Mutating a Minibinder Against a RelE/ParE Family Toxin

The target is a bacterial toxin of the RelE/ParE family, part of a type II toxin-antitoxin system.

Target sequence: MPSKKVGLHEAAFAEAQAAYDWYATRNPAAAAAFIDELDHAIEQIGMFPDTGPSHLSGTRRYVMRRFPFTVIYRERERTIEIVAVAHARRRPGYWKERLKH

Starting binder sequence: NEEKEAVLEELRKIAEEAERSRRVTVSAWIRMYFVIMRLPSKHKPEARRIFIEAFNDFFENDGDEEESVKIFERVIREIIEIIKKD

Backbone model:
Amino acid sequence: MPSKKVGLHEAAFAEAQAAYDWYATRNPAAAAAFIDELDHAIEQIGMFPDTGPSHLSGTRRYVMRRFPFTVIYRERERTIEIVAVAHARRRPGYWKERLKH
Amino acid sequence: NEEKEAVLEELRKIAEEAERSRRVTVSAWIRMYFVIMRLPSKHKPEARRIFIEAFNDFFENDGDEEESVKIFERVIREIIEIIKKD
């Protein structure tokens, strides 16, 4: 079965970019590893969307293994939307307004 | 300058990979986003707008691979033109 198409909310792109930049200025190898693990997370979410633990407001989560980030996503009728690439120290649910579209 | 030329080179590499593979993944879009956000602040609002609109088109096209490559290549071309105009 083909995986569902995965998209990102504009704010999630910005969050991924900010995390990548933070690592790139400190440890380029860590930045490369961050993007590789994010790529893997997106692939897994698209192939197995139901395996992520339930999270707030009907979302699910994918906890990155090597980095303190969690990919927050929701399943739509035909697609999957990543609503946040959330640092572990951010307030839970800060991304909830992104769900209103 | 050095940063602008680096961005141009990276964008060209990304476009070449998409053309060669005949596929565009979400990962490719994310990598392009990271590259375009290295542009000087004056170019970022326009580049971001072009990128997001194109990504939305890609997302809404129900996975047509050929159309996805065309959208991806067009957005890269448009962003390169912004860089070159300056």

All structures here are computed models of target and binder, and the binding outcomes are predictions drawn from them rather than measurements.

The first trial changes Ser27 to Thr in the binder's second helix. One would expect this variant to bind more tightly than the starting design. Serine forms a hydrogen bond with target Asp39. Threonine keeps that bond and adds a methyl group, and the residue now rests against target Ile35 and Asp39, which plausibly explains the gain. Elsewhere, binder Arg48 gains a salt bridge to target Glu10, while binder Arg31 loses its bridge to target Asp39. The variant becomes the current lead.

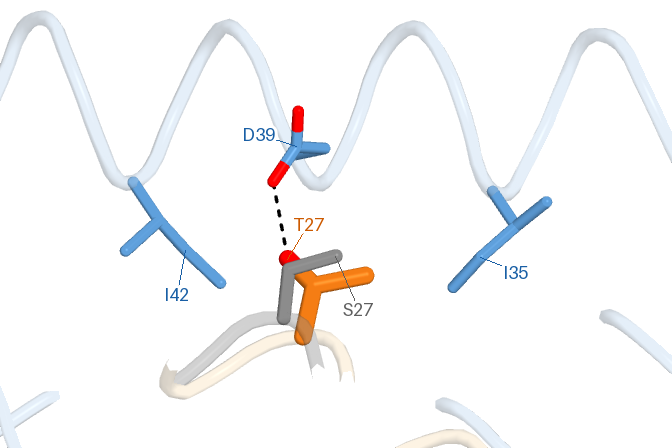
Binder Ser27 to Thr beside target Ile35, Asp39 and Ile42, with the old side chain in gray, the new one in orange and target residues in blue. Dashes in these pictures mark polar contacts in a single prediction; the text follows the consensus of the predictions, so the two can differ.

The second trial combines Ile52 to Phe, Phe58 to Trp and Asn61 to Thr. The predicted outcome is a more stable complex. In the third helix, Phe52 covers target Glu10 and Phe13 as isoleucine did, and Trp58 keeps both a backbone hydrogen bond and close packing with target Lys5. Thr61, in the following loop, also hydrogen bonds to Lys5, and binder Trp29 comes into contact with target Phe13. Larger rings may bury more surface, but no single mutation can be credited. All three pass into the current lead.

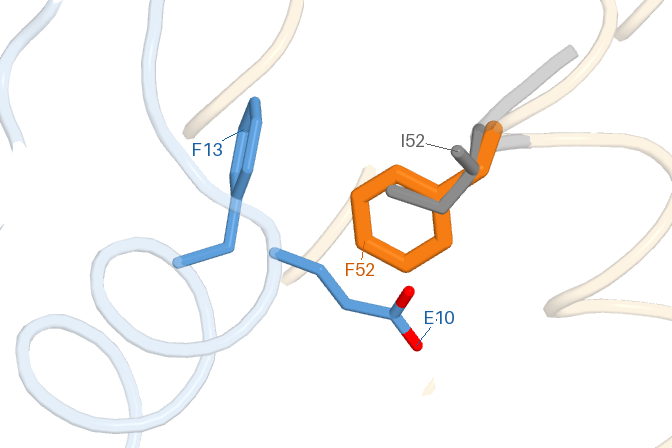
Binder Ile52 to Phe, with target Glu10 and Phe13.

The third trial pairs Val26 to Ile with Met37 to Gln, both in the second helix. In this model, the pair appears to leave the binder far worse at binding. Ile26 reaches target Leu8 in addition to Ile42, and Gln37 lies against target Gln17 as methionine did, while binder Arg31 loses touch with target Ile35. These modest shifts do not explain so large a loss. The current lead stands.

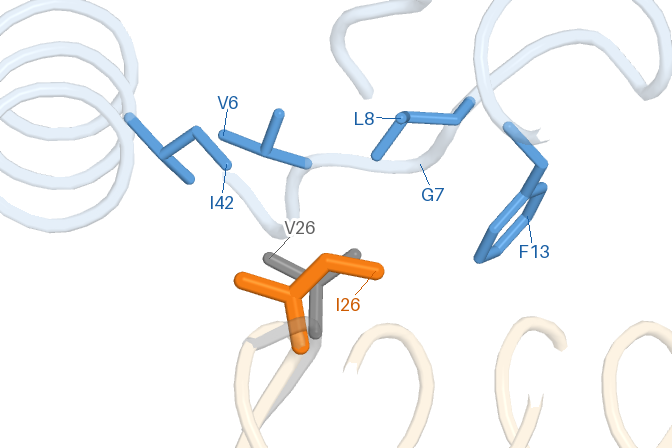
Binder Val26 to Ile, with target Val6, Leu8 and Ile42.

The fourth trial changes Phe55 to His in the third helix. The predicted effect on binding is negative. Phenylalanine lies over target Gly7 and Phe13, and histidine touches both of these as well as Leu8. Histidine is more polar, however, and burying its ring nitrogens in a greasy patch probably costs more than the added contact returns. Phe55 stays.

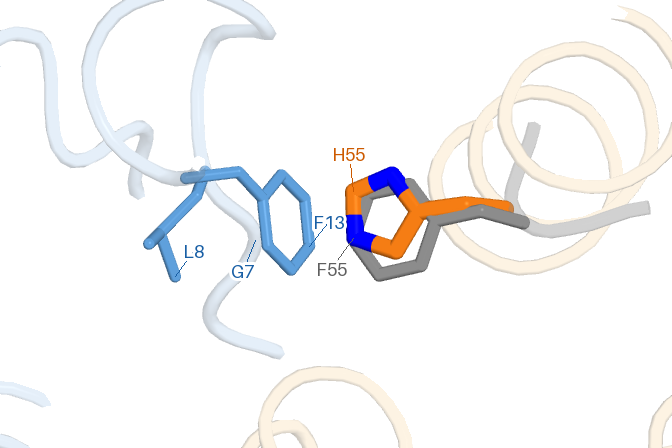
Binder Phe55 to His, with target Gly7, Leu8 and Phe13.

The fifth trial makes three mutations: Val26 to Phe, Ile30 to Pro and Phe59 to Leu. One would expect far weaker binding than with the current lead. The model cannot place this variant reliably, so only the old contacts are known. Val26 meets target Ile42, Ile30 meets target Leu8 and Phe13, and Phe59 spans target Lys5, Val6, Gly7 and Thr79. Proline tends to disrupt a helix and is a natural suspect, though the other mutations also alter nonpolar contacts. None is kept.

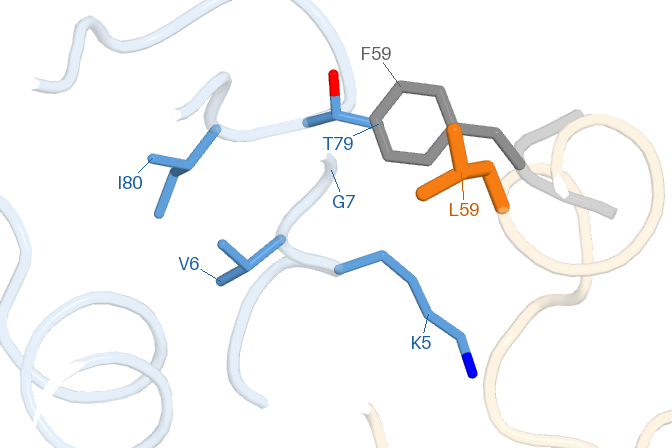
Binder Phe59 to Leu, with target Lys5, Val6, Gly7 and Thr79.

The sixth trial changes Val26 to Asp and Arg48 to His. These mutations are predicted to destabilize the complex greatly. Asp26 keeps valine's contact with target Ile42 and adds Val6, but it brings a charge between hydrophobic side chains, a likely source of the penalty. Arg48 has no lasting contact in the current lead, and His48 only grazes target Glu10. Both mutations are discarded.

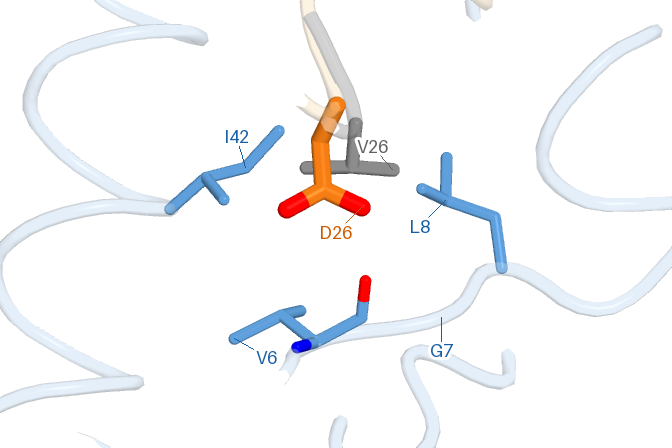
Binder Val26 to Asp, with target Val6, Leu8 and Ile42.

The seventh trial pairs Phe34 to Leu with Arg48 to Asn. In this model, the binder appears about as good at binding as before. Phe34, in the second helix, lies along target Ala16, Gln17, Tyr20 and Ile35, and leucine retains all but Ala16. Neither residue at binder position 48 holds a lasting contact. An aromatic ring thus seems dispensable at position 34, but the current lead is unchanged.

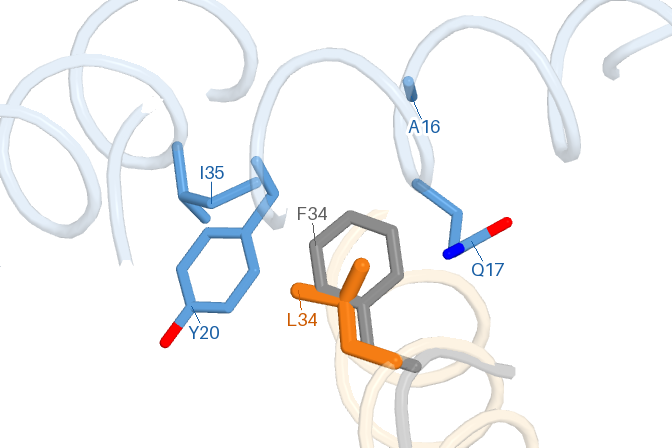
Binder Phe34 to Leu, with target Ala16, Gln17, Tyr20 and Ile35.

The eighth trial changes Ile30 to Val. The predicted effect on binding is roughly neutral. Valine is shorter by one carbon but still branched and nonpolar, and it reaches the same target residues, Leu8 and Phe13. That shared chemistry probably explains the tolerance. The current lead keeps Ile30.

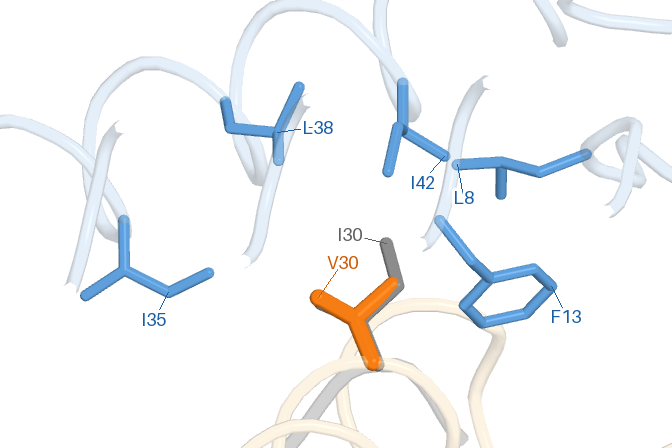
Binder Ile30 to Val, with target Leu8, Phe13 and Ile35.

The ninth trial combines Arg31 to Lys, Met37 to Trp and Phe51 to His. One would expect this variant to bind far more weakly than the current lead. Before mutation, Arg31 touches target Ile35 and forms a salt bridge with Asp36, Met37 meets target Gln17, and Phe51 meets target Phe13. Afterward, no dependable arrangement of the complex emerges. Altered salt bridge geometry, added bulk or a polar ring beside Phe13 could each contribute. The set is dropped.

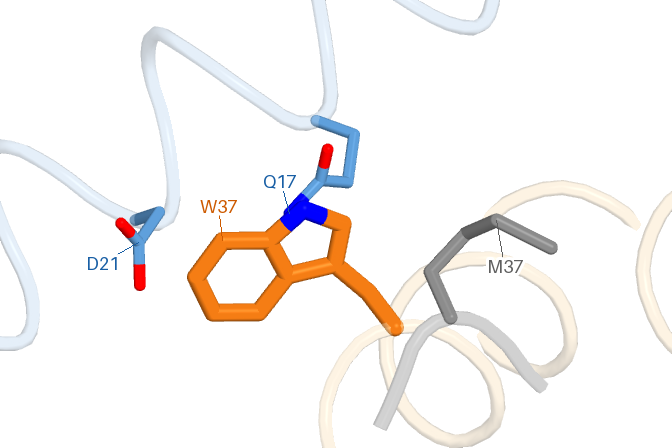
Binder Met37 to Trp, with target Gln17 and Asp21.

The tenth trial changes Glu19 to Arg and Phe34 to Ile. The predicted outcome is a stabilized complex. Position 19, in the binder's first helix, has no regular target contact with either side chain. Ile34 keeps target Gln17 and Tyr20 but gives up Ala16 and Ile35, while binder Phe59 and Thr61 gain backbone hydrogen bonds with target Lys5. The smaller side chain may let the binder settle differently, or the charge reversal may help from a distance, since the target helix near binder Arg31 is acidic. The trial cannot separate these effects, and both mutations join the current lead.

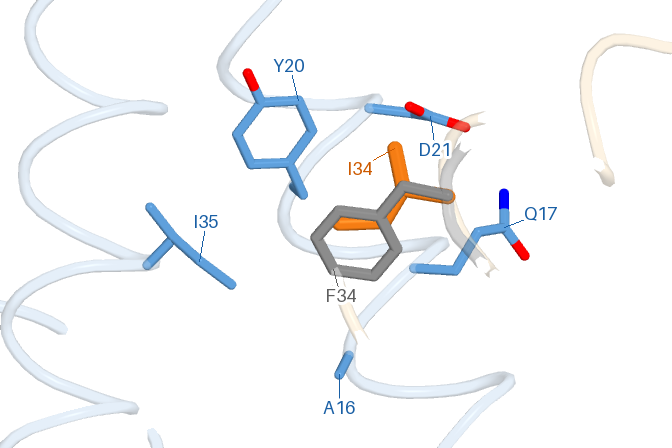
Binder Phe34 to Ile, with target Gln17, Tyr20 and Ile35.

The eleventh trial brings together Ile30 to Val and Phe55 to His. In this model, the combination appears to leave the binder far worse at binding. Val30 still meets target Leu8 and Phe13, but His55 keeps only Phe13 and loses Gly7. The backbone hydrogen bond between binder Phe59 and target Lys5 also disappears. The earlier single mutations point to histidine as the main liability, perhaps aggravated by a smaller neighbor in the same patch. Neither is adopted.

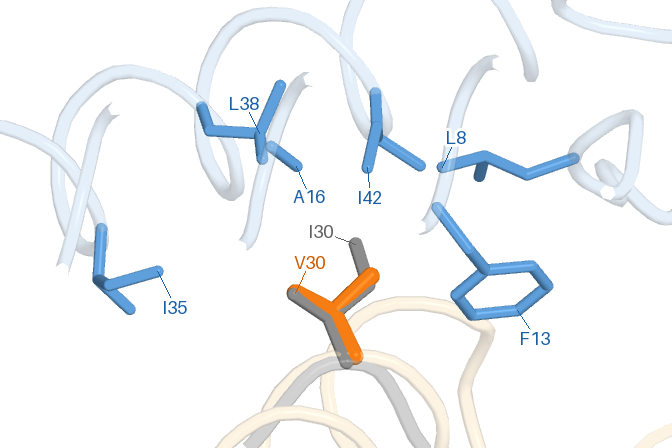
Binder Ile30 to Val, with target Leu8, Phe13 and Ile35.

The twelfth trial changes Phe51 to Tyr in the third helix. The computed effect on binding is negative. Both rings touch target Phe13, but with tyrosine, binder Val26 parts from target Val6, binder Phe55 parts from target Gly7, and binder Thr61 loses its backbone hydrogen bond with target Lys5. Accommodating the polar hydroxyl may shift the binder away from this target strand. Phe51 remains.

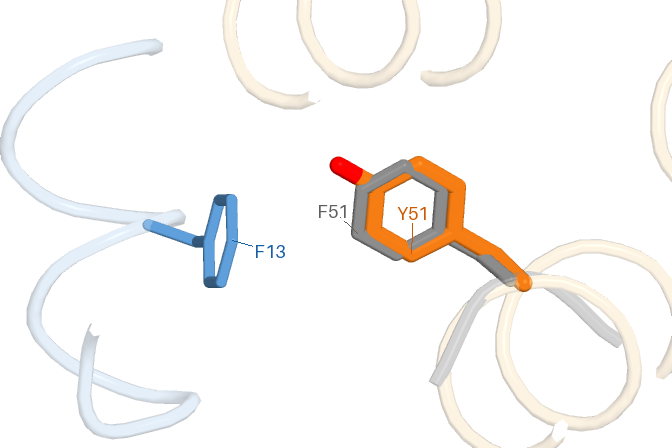
Binder Phe51 to Tyr, with target Phe13.

The thirteenth trial combines Arg31 to His, Arg48 to Ser and Phe51 to Arg. One would expect far weaker binding than with the current lead, and the variant's position on the target is uncertain. The mutations replace the arginine that pairs with target Asp36, another that just brushes target Glu10, and a ring that rests on target Phe13. A charge at that nonpolar site and a short, mostly neutral histidine at the salt bridge are both plausible causes. The current lead is retained.

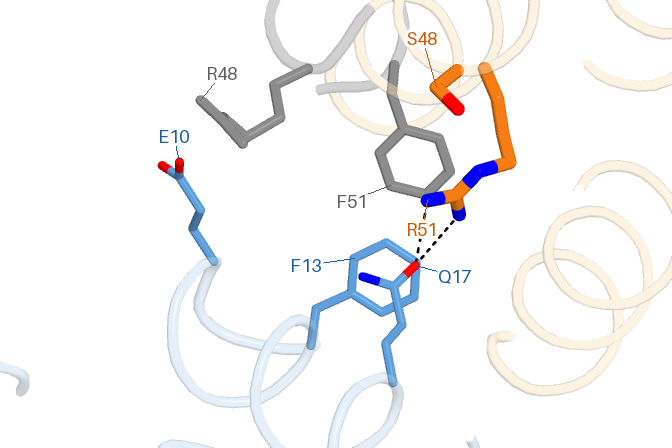
Binder Phe51 to Arg and Arg48 to Ser, with target Glu10, Phe13 and Gln17.

The fourteenth trial changes Arg12 to Glu and Glu16 to Ala. These mutations are predicted to leave the complex essentially unchanged. Both sit in the binder's first helix and make no persistent target contact before or after, which likely explains why their charges matter little. They are not carried forward.

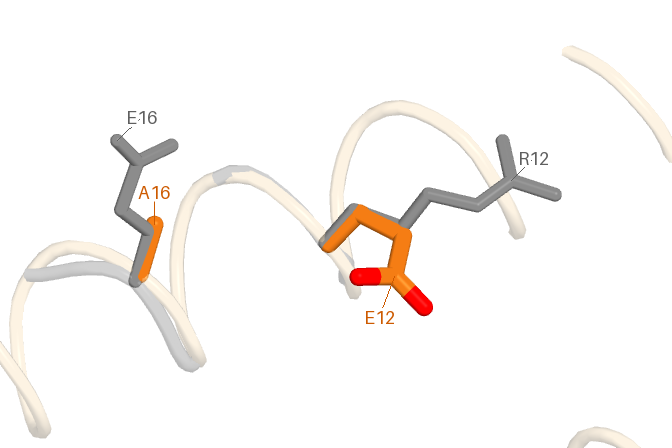
Binder Arg12 to Glu and Glu16 to Ala, with no target residue near enough to show.

The fifteenth trial pairs Ile34 to Trp with Trp58 to Asp. In this model, the binder appears far worse at binding. Trp34 adds target Ile35 to the existing Gln17 and Tyr20 contacts. Asp58 keeps the backbone hydrogen bond with target Lys5 and trades ring packing for a salt bridge. However, binder Phe59 and Thr61 lose their backbone bonds with Lys5, and binder Ile30 loses target Leu8. An exposed salt bridge may be a poor substitute for a broad ring, or Trp34 may be too bulky. Both are set aside.

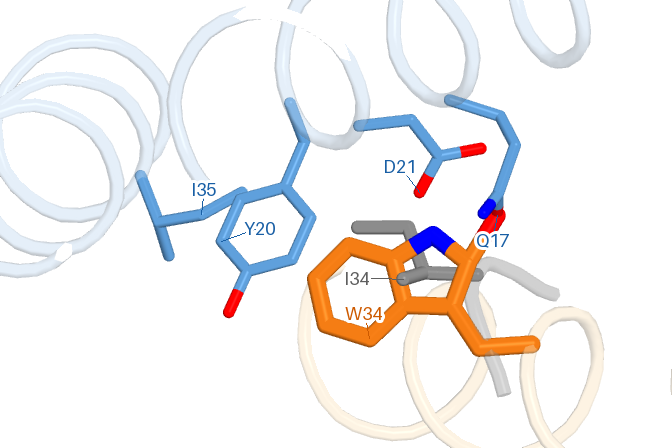
Binder Ile34 to Trp, with target Gln17, Tyr20 and Ile35.

The sixteenth trial changes Val26 to Tyr and Arg48 to Asn. The predicted effect on binding is strongly negative. Tyr26 keeps target Val6 and Ile42, adds Leu8 and hydrogen bonds to the Val6 backbone. Meanwhile, binder Ile30 loses target Leu8, and binder Trp58 loses its hold on target Lys5. Asn48 gives up only a faint contact with target Glu10 and was tolerated in the seventh trial, so crowding by tyrosine is the likelier cause. The current lead stands.

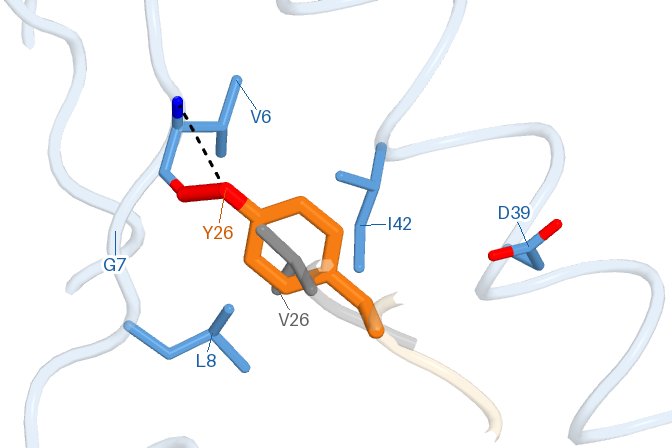
Binder Val26 to Tyr, with target Val6, Leu8 and Ile42.

The seventeenth trial combines Ala6 to Arg, Ile30 to Thr and Arg38 to Gln. One would expect the variant to bind more weakly than the current lead. Binder position 6 stays clear of the target. Arg38 skims target Tyr20 and Asp21, and glutamine skims only Asp21. Thr30 keeps target Phe13 but loses Leu8. Because the similarly sized valine was tolerated on its own, threonine's hydroxyl is a reasonable suspect, although the lost charge near Asp21 may contribute. None is kept.

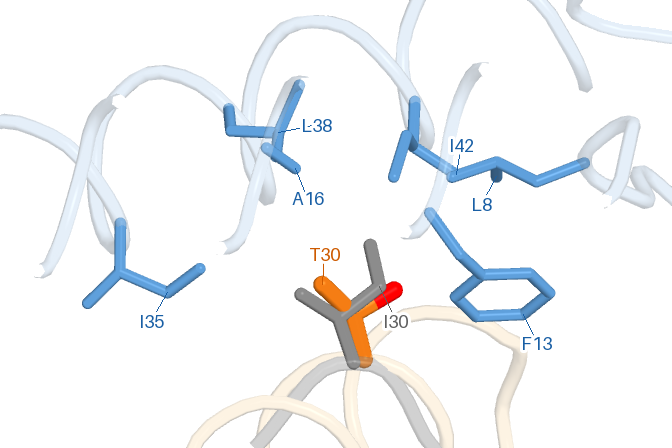
Binder Ile30 to Thr, with target Leu8, Phe13 and Ile35.

The eighteenth trial pairs Tyr33 to Val with Trp58 to Met. The predicted outcome is a greatly destabilized complex, for which the model finds no trustworthy arrangement. In the current lead, Tyr33 covers target Phe13 and Gln17, and Trp58 lies along target Lys5. Removing large rings from separate parts of the interface probably sacrifices too much buried surface, though the share of each is unknown. Both rings stay.

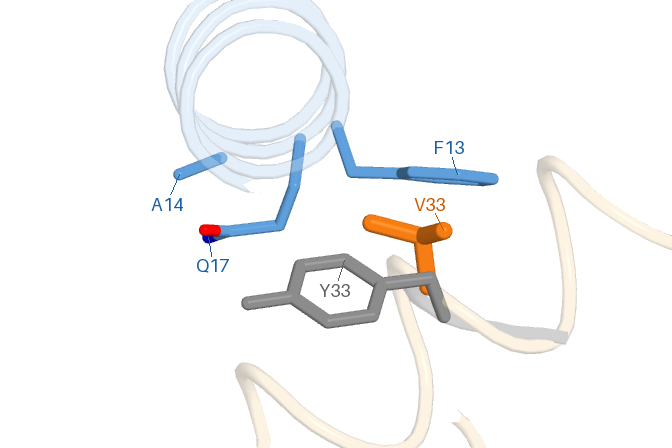
Binder Tyr33 to Val, with the variant overlaid on the earlier design's pose beside target Phe13, Ala14 and Gln17.

The nineteenth trial returns to Phe55 to His, now alone in the current lead. In this model, it appears to leave the binder worse at binding. Histidine again adds target Leu8 to the Gly7 and Phe13 contacts, while binder Phe59 and Thr61 each lose a hydrogen bond with target Lys5. The repeated result supports a preference for a nonpolar ring. The loss is smaller than in the eleventh trial, suggesting that Val30 added to the damage there. Phe55 is retained.

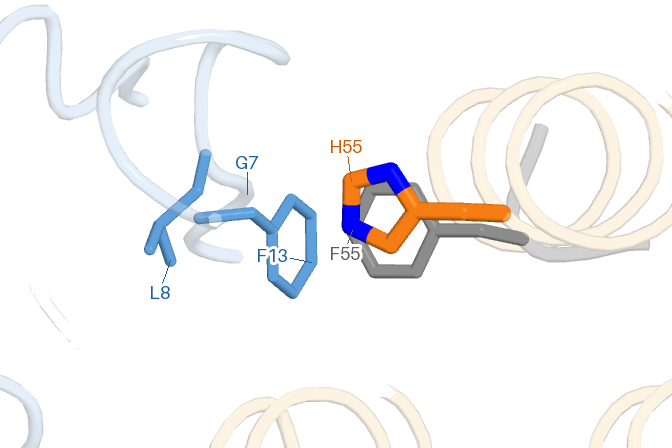
Binder Phe55 to His, with target Gly7, Leu8 and Phe13.

The best design is therefore the lead from the tenth trial, carrying Glu19 to Arg, Ser27 to Thr, Phe34 to Ile, Ile52 to Phe, Phe58 to Trp and Asn61 to Thr. It is predicted to bind far better than the starting design, and its interface is modeled with confidence.

Final binder sequence: NEEKEAVLEELRKIAEEARRSRRVTVTAWIRMYIVIMRLPSKHKPEARRIFFEAFNDWFETDGDEEESVKIFERVIREIIEIIKKD

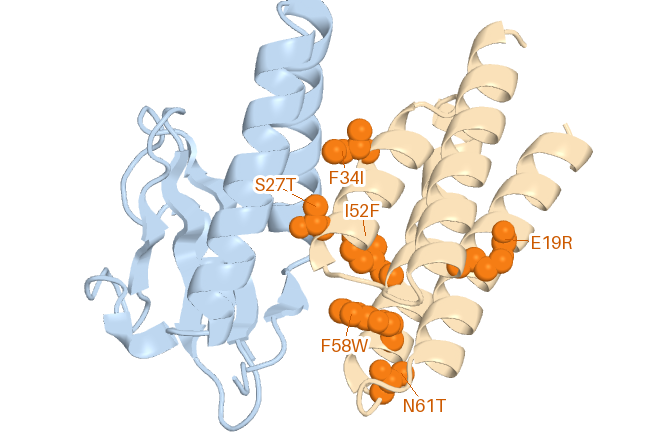
The final complex, with the target in pale blue, the binder in pale orange and the side chains that differ from the start as orange spheres.

The predictions favor a binder whose second and third helices surround target Phe13 with largely nonpolar side chains: Trp29, Ile30, Tyr33, Phe51, Phe52 and Phe55. The clearest evidence is for phenylalanine over tyrosine at position 51 and over histidine at 55. Position 30 suits isoleucine or valine, position 26 appears to need a small nonpolar residue against target Val6 and Ile42, and position 34 accepts a medium aliphatic one against target Gln17 and Tyr20, next to binder Met37.

Around this core, the predictions favor binder Thr27 at target Asp39 and retain binder Arg31 at target Asp36. Binder Trp58, Phe59 and Thr61 hold target Lys5 through ring packing and hydrogen bonds. The changes to avoid, several of them judged only in combination, are polar or charged groups in the nonpolar patch, extra bulk at position 26, proline within the second helix and loss of the large rings. A new contact offers little in these models when it comes with buried polarity or displaces the contacts around it.